# Side-chain changes in a nanobody against a Cohaesibacter discoidin domain-containing protein

The target, a discoidin domain-containing protein from Cohaesibacter: MRLFPSSLPHIWNASRPLACLIPLLGFTMSAEAGNCDRIHYGTELVDDVTYCASSILPNSRVATYRPGNLEGWGLSKAHRAWCEGAYGSGEGEWVAMQVRPGTRIRKIMFLNGYQKSNKSYRENARARDITIETDQGARFSHRLDDRPGVQEVYLGGWHDVQTLRVYIETIYPGSRYDDLCLSGMALDFEDLRDFEYQQQ

The starting nanobody (VHH): EVQLQESGGGLVQAGGSLRLSCAASGSVSSMLAAGWYRQAPGKQREVVAVILWFGIPLYVDSVKGRFTISRDNAKNTVYLQMNSLKPEDTAVYYCNVVVWDDRVYEEWGKGTLVTVSS

The two are predicted to dock like this:
Amino acid sequence: MRLFPSSLPHIWNASRPLACLIPLLGFTMSAEAGNCDRIHYGTELVDDVTYCASSILPNSRVATYRPGNLEGWGLSKAHRAWCEGAYGSGEGEWVAMQVRPGTRIRKIMFLNGYQKSNKSYRENARARDITIETDQGARFSHRLDDRPGVQEVYLGGWHDVQTLRVYIETIYPGSRYDDLCLSGMALDFEDLRDFEYQQQ
Amino acid sequence: EVQLQESGGGLVQAGGSLRLSCAASGSVSSMLAAGWYRQAPGKQREVVAVILWFGIPLYVDSVKGRFTISRDNAKNTVYLQMNSLKPEDTAVYYCNVVVWDDRVYEEWGKGTLVTVSS
């Protein structure tokens, strides 16, 4: 296989390689910053993805709301979501992903809200304005559409990423619940390879 | 409503290859995932390969390196390329897709028989 260990943005950072380059506080680390779930894939393009969140809604009788659910419709047949567990409607909450190995991307894909059904989508809050920050210091603002389905957020070029964090700045209110939910957040791991193929 | 049409099954000698296809038609707003499952006689249906909504393929250990799942989004079609086939691969193979259309739901194909002879 043609590997892109070219995602080798090796940074000789003696102290805190992921957090030291960002003027804001670190992420993905402390228990106060949220909980993490690792998903192992073991493929040529991705070995694992670790999803973390600032808070987690306590389990219901029928569902869990952990950040690993941001895989979307992945290894589980049940469609699930991450939902924040903090006071309020979700402003200031965040989700993060760490990918191993690091990769280069120009877009991030989202499944906004709780996309079990149109009912669950409307009853829970959805993200509106988000801020995306990468471990290389890139920062992007974007307004997500208030709709189910896949949304692609383009970053205005290619960026090396090992870790990224998405802050929820504003929300679309839920018709019944205050909880903010997301059903998926993913990178297009094949995009760089496909782009380079088309350049030949 | 999503409808699935499978093709490509048949009889093949051990060591041979087959390519299964599963074409999805109807009201497909977003394909969240697709996969192939198989059921050998007297066995439970098992996953063979899945391709996730963001494009990552996953395989059961017994087929890694021999089978390749792929999809063509323009044709709403999922493929399973099966190489180096073994008699234990004999089964009915089922296509499965997960779609969004007002809600998340699954649809299954009717199955296509693969027989691998010694």

The site includes a largely hydrophobic patch (M109 to L111, V150, G184 to A186), a stretch from L70 to H79, a polar segment from Q115 to N118, and residues Y41, V46, F189 and E190. Numbering is sequential along each chain and follows no antibody scheme.

All structures and binding effects here are computed, not measured. Each round alters the parent sequence, meaning the best design so far, and only changes that improve on it are kept.

## 1. Positions 96 and 106

In CDR3, the changes are N to D at position 96 and E to D at position 106. N96 has no steady partner, while E106 forms a salt bridge with target K77. The pair is predicted to be very damaging.

D96 pairs with target R2, the pose shifts, and D106 loses K77. Either the new charge or the shortened acid could be responsible.

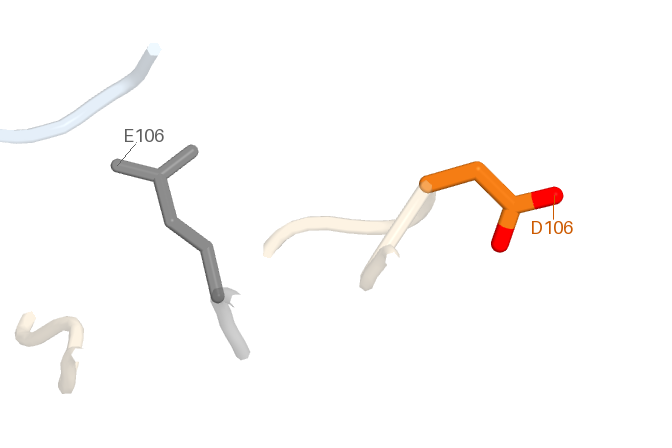
E to D at position 106, with the old binder overlaid on the new pose, old side chain gray and new orange; target residues, blue in other close-ups, are too distant to appear. Here and below, any dashes link polar atoms that lie close in one sampled model; the discussion ignores those that don't recur across predictions.

## 2. Positions 54 and 102

F to L at position 54 accompanies D to T at position 102. F54 rests against target E71, A186 and F189, and D102 hydrogen-bonds to target N118. The changes are predicted to be harmless, and the parent sequence stays.

In a shifted pose, L54 keeps those partners and adds a backbone bond to F189, while T102 only grazes N118. Gains and losses may cancel.

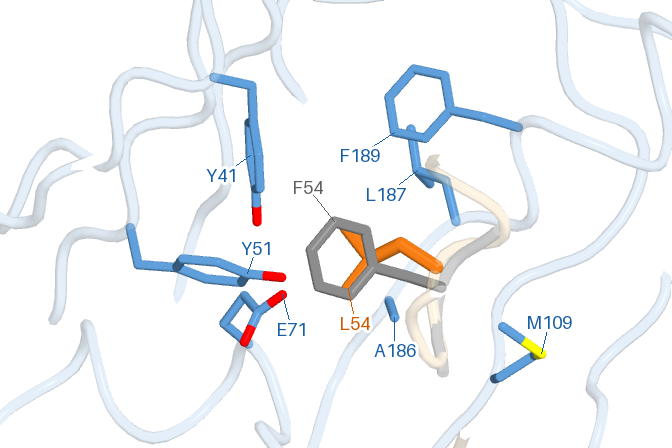
F to L at position 54 near target E71, A186 and F189, with the old binder overlaid on the new pose.

## 3. Positions 98 and 106

This round combines V to S at position 98 with E to D at position 106. V98 lies against target W73, and E106 pairs with target K77. The variant is inferior by the score.

Both new residues engage K77, but position 98 leaves W73 and binder V104 loses target H79. Since the salt bridge survives, reduced packing is a plausible cause.

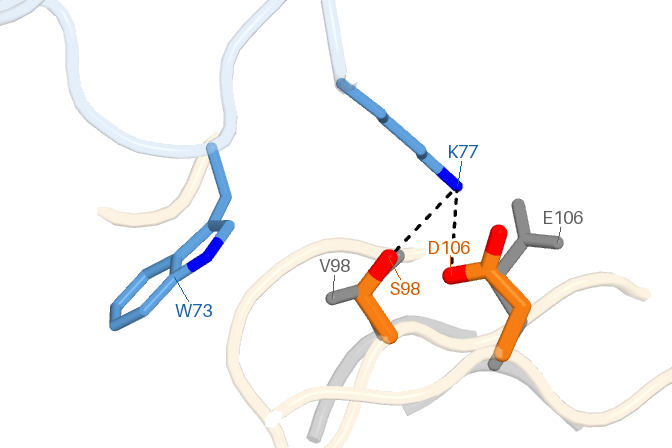
V to S at position 98 and E to D at position 106, beside target W73 and K77.

## 4. Position 102

The sole change is D to Q at position 102, where aspartate holds target N118 through a backbone hydrogen bond and a second bond. It is predicted to be tolerated, without gain.

Glutamine retains only the backbone bond, and binder N96 gains a bond to target K77. The acidic side chain appears dispensable.

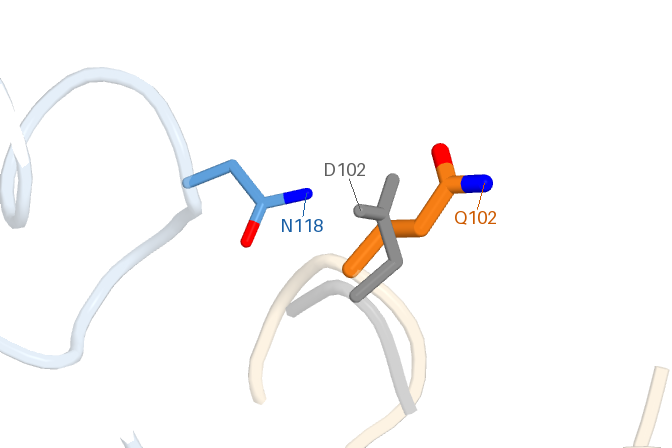
D to Q at position 102, beside target N118.

## 5. Position 57

In CDR2, P to T at position 57 replaces a proline that just brushes target T43. The change is expected to help and enters the parent sequence.

T57 only skims target T43 and E190, while binder L52 loses target Y41 and binder L58 loses target L75. These contacts do not explain the gain, although removing proline may relax the backbone.

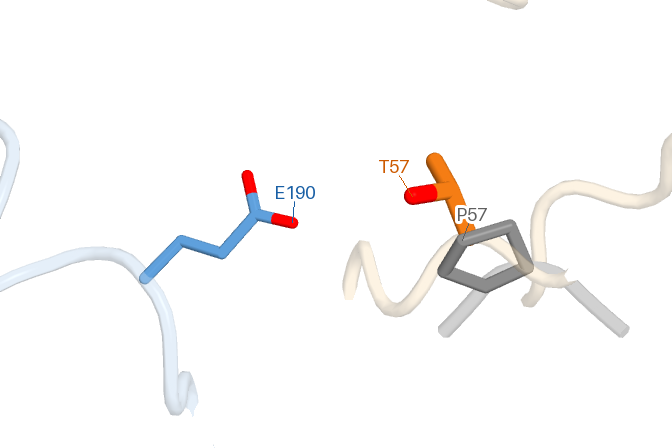
P to T at position 57, near target E190.

## 6. Positions 57 and 58

Next come T to R at position 57 and L to S at position 58. T57 lightly touches target T43 and E190, and L58 leans on target Y41. Together they are expected to hurt.

The pose shifts and R57 forms a salt bridge with E190, but S58 has no steady partner. The charge pair may not repay the lost hydrophobic contact.

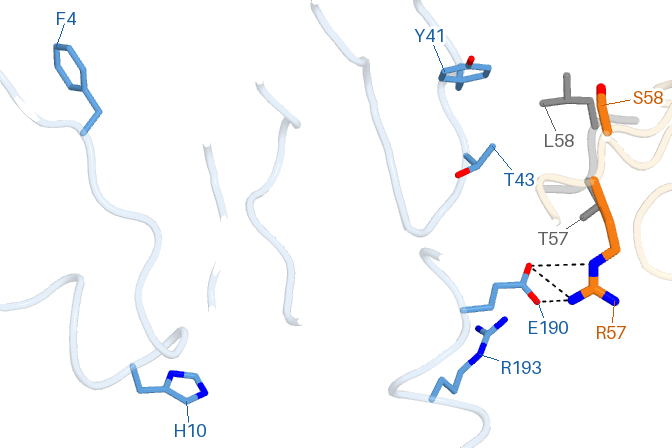
T to R at position 57 and L to S at position 58, near target Y41, T43 and E190.

## 7. Position 55

G to N at position 55 adds a side chain where glycine grazes target E190. The result is level with the parent sequence by the score.

N55 makes only marginal contact with target D188 and E190, probably too little to matter.

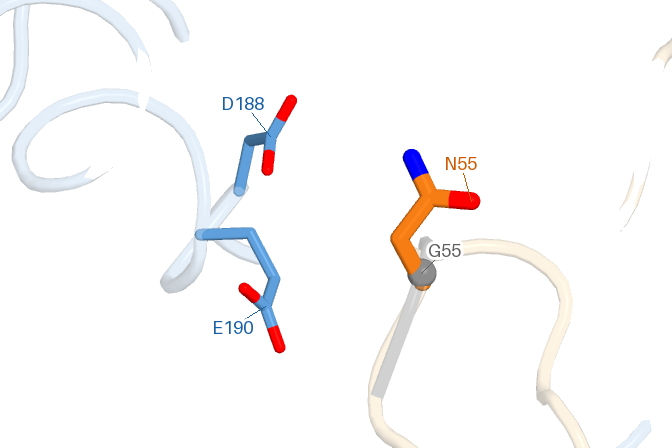
G to N at position 55, near target D188 and E190.

## 8. Positions 52 and 53

The changes are L to I at position 52 and W to K at position 53. L52 touches target W73, while W53 covers the hydrophobic patch and bonds to the backbone of target E71. This variant is far inferior by the score.

No reliable pose emerges, so new contacts cannot be assigned. A charge replacing a broad ring on a nonpolar surface is the likely problem, though neither change is tested alone.

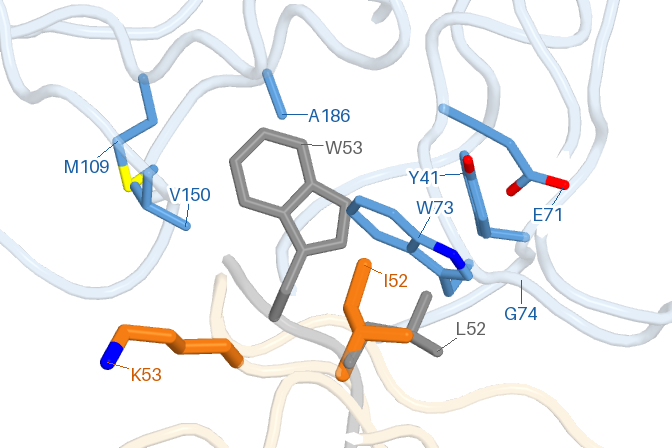
L to I at position 52 and W to K at position 53, with target E71, W73, M109, V150 and A186.

## 9. Positions 52 and 54

L to Y at position 52 is paired with F to N at position 54. L52 contacts target W73, and F54 contacts target M109, A186 and F189. The combination is predicted to be tolerated but is not kept.

The pose shifts, placing Y52 against target G74, while N54 touches F189 and bonds to its backbone. Such rearrangement may offset the loss of the phenylalanine.

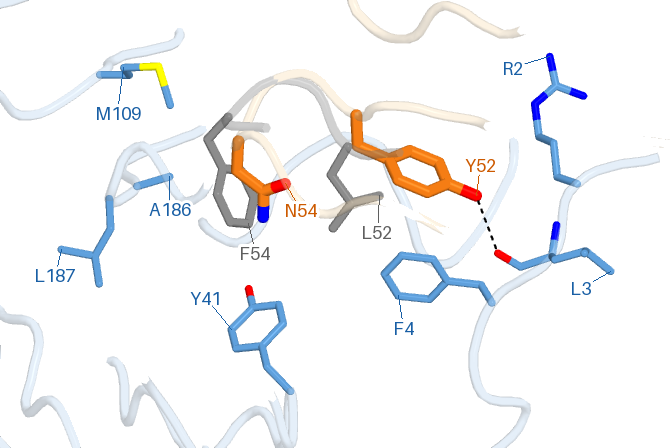
L to Y at position 52 and F to N at position 54, near target Y41, M109 and A186.

## 10. Positions 58 and 104

This round makes L to A at position 58 and V to F at position 104. L58 meets target Y41, while V104 touches target H79 and K116, sharing a backbone bond with the latter. The predicted effect is neutral.

A58 gives up Y41, and F104 settles against target Q115. In the shifted pose binder F54 reaches Y41, which may compensate.

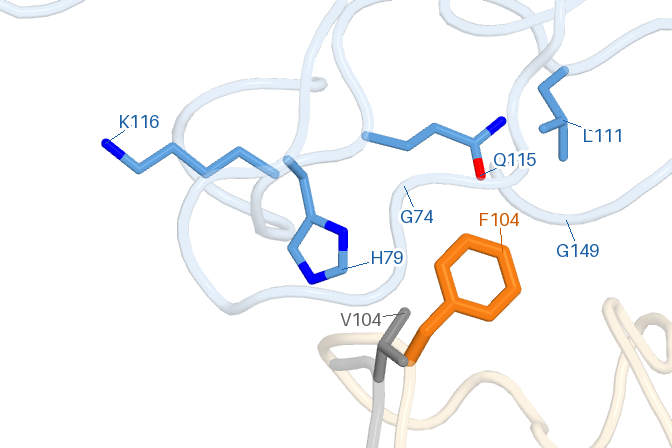
V to F at position 104, near target H79, Q115 and K116.

## 11. Positions 56 and 102

I to F at position 56 comes with D to Q at position 102. I56 sits against target Y41, T43 and V46, and D102 bonds to target N118. The pair is predicted to be advantageous, and both are carried forward.

F56 spans target Y41, V46, F189 and E190, and Q102 keeps the backbone bond. As the pose shifts, binder T57 gains hydrogen bonds to E190. Because Q102 alone is neutral in round 4, the larger ring is the likelier contributor.

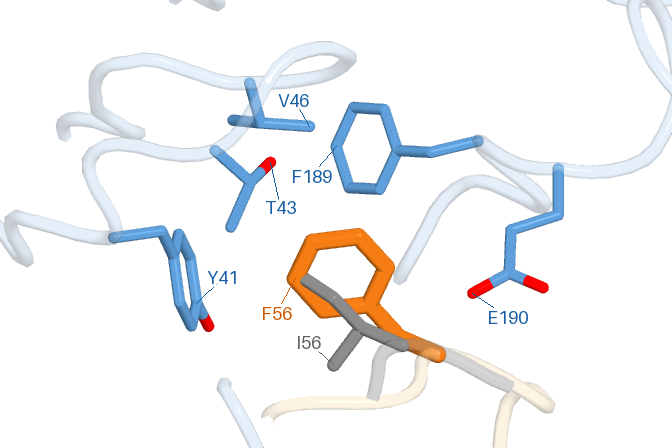
I to F at position 56, among target Y41, T43, V46, F189 and E190.

## 12. Positions 53 and 100

The changes are W to Q at position 53 and W to A at position 100. W53 occupies the hydrophobic patch, and W100 lies along target Q115 to N118 and P148. They are expected to hurt greatly.

The nanobody adopts a different pose, with Q53 making only glancing contacts and A100 touching target V150. The smaller residues presumably cannot replace the two rings, whose separate contributions remain unresolved.

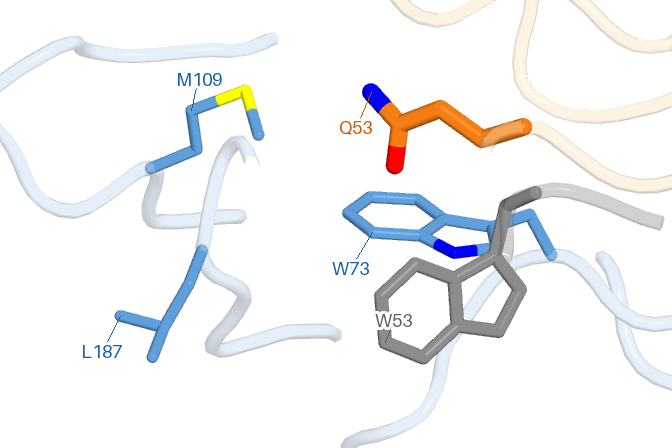
W to Q at position 53 near target W73, M109 and L187, with the old binder overlaid on the new pose.

## 13. Positions 33 and 104

A to N at position 33, in CDR1, joins V to T at position 104. A33 now lacks a steady partner, while V104 touches target K116 and bonds to its backbone. The variant is superior by the score and becomes the parent sequence.

N33 hydrogen-bonds to the backbone of target G72. T104 keeps the K116 bond, adds one to the backbone of target Q115, and touches target L75. Both small polar residues may contribute by satisfying exposed backbone groups.

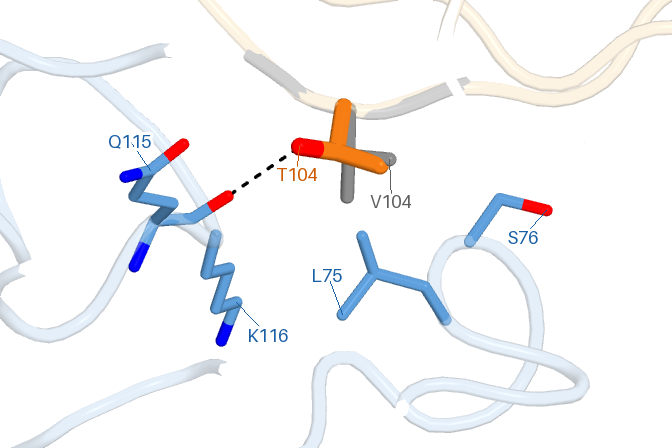
V to T at position 104 near target L75, S76, Q115 and K116, with the old binder overlaid on the new pose.

## 14. Positions 32 and 33

Here L to V at position 32 accompanies N to L at position 33. L32 brushes target L75, L111 and V150, and N33 bonds to target G72. The pair is predicted to be damaging.

Both new residues lie against target W73, but the G72 bond disappears, as do the bonds from binder T104 to target Q115 and K116. Added packing apparently fails to replace them.

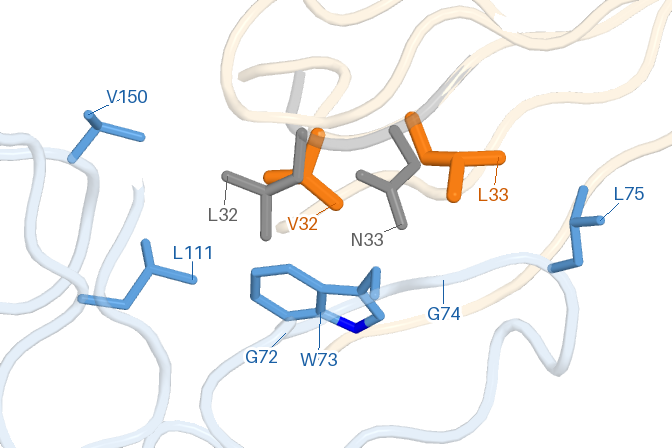
L to V at position 32 and N to L at position 33, near target G72, W73 and G74.

## 15. Positions 58 and 105

L to I at position 58 is combined with Y to M at position 105. L58 touches target Y41, whereas Y105 has no steady target contact. By the score, the result is inferior.

I58 still meets Y41, and M105 finds no partner, so the contacts leave this decline unexplained.

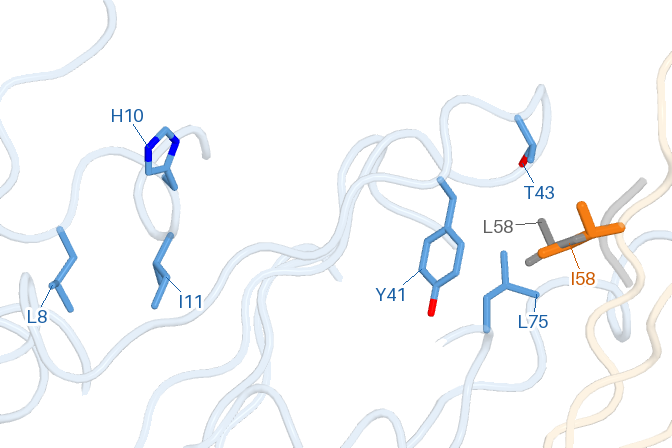
L to I at position 58, near target Y41, T43 and L75.

## 16. Positions 54 and 105

The changes are F to I at position 54 and Y to S at position 105. F54 rests on target M109, A186 and F189, and Y105 has no steady partner. Their predicted effect is severely damaging.

I54 loses F189, a contact that the tolerated leucine and asparagine both retain. S105 remains unengaged, but both variants lacking Y105 fare worse, so the tyrosine may support the shape of CDR3.

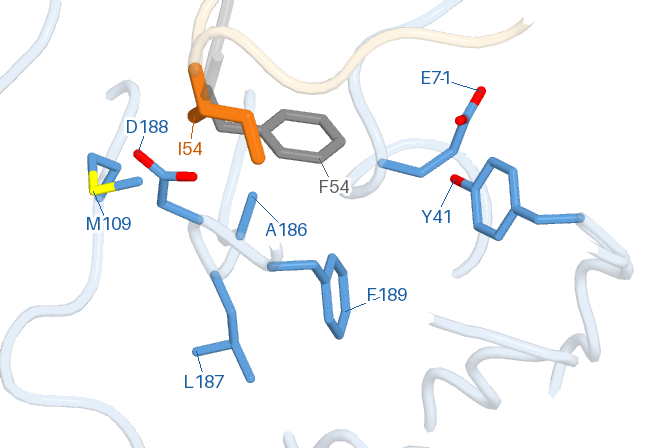
F to I at position 54, near target M109, A186 and F189.

## The resulting design and what the predictions favor

The best design, from round 13: EVQLQESGGGLVQAGGSLRLSCAASGSVSSMLNAGWYRQAPGKQREVVAVILWFGFTLYVDSVKGRFTISRDNAKNTVYLQMNSLKPEDTAVYYCNVVVWDQRTYEEWGKGTLVTVSS

It carries N33, F56, T57, Q102 and T104, is far superior to the start by the score, and has a confidently predicted interface.

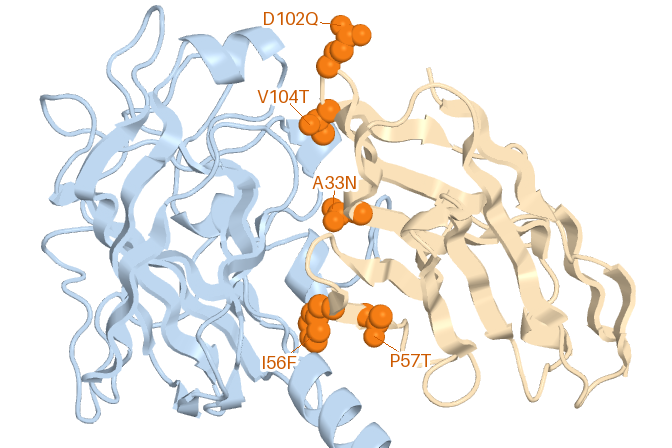
The whole final complex, with the target pale blue, the binder pale orange, and side chains that differ from the start as orange spheres.

The predictions favor a largely hydrophobic CDR2, with W53 on the patch around target M109 and A186, F56 against target Y41, V46 and F189, and T57 bonding to target E190. Position 54 accepts several side chains that maintain contact with F189.

Elsewhere they favor small polar residues that bond to target backbone: N33 to G72, and T104 to Q115 and K116. Binder W100 lines the polar segment and binder E106 pairs with target K77, while positions 55 and 102 appear permissive.

The cautions all come from paired changes. The predictions argue against replacing W53 or W100 with smaller or polar residues, shortening E106, placing serine at 58 or 98, making position 33 leucine, and removing Y105.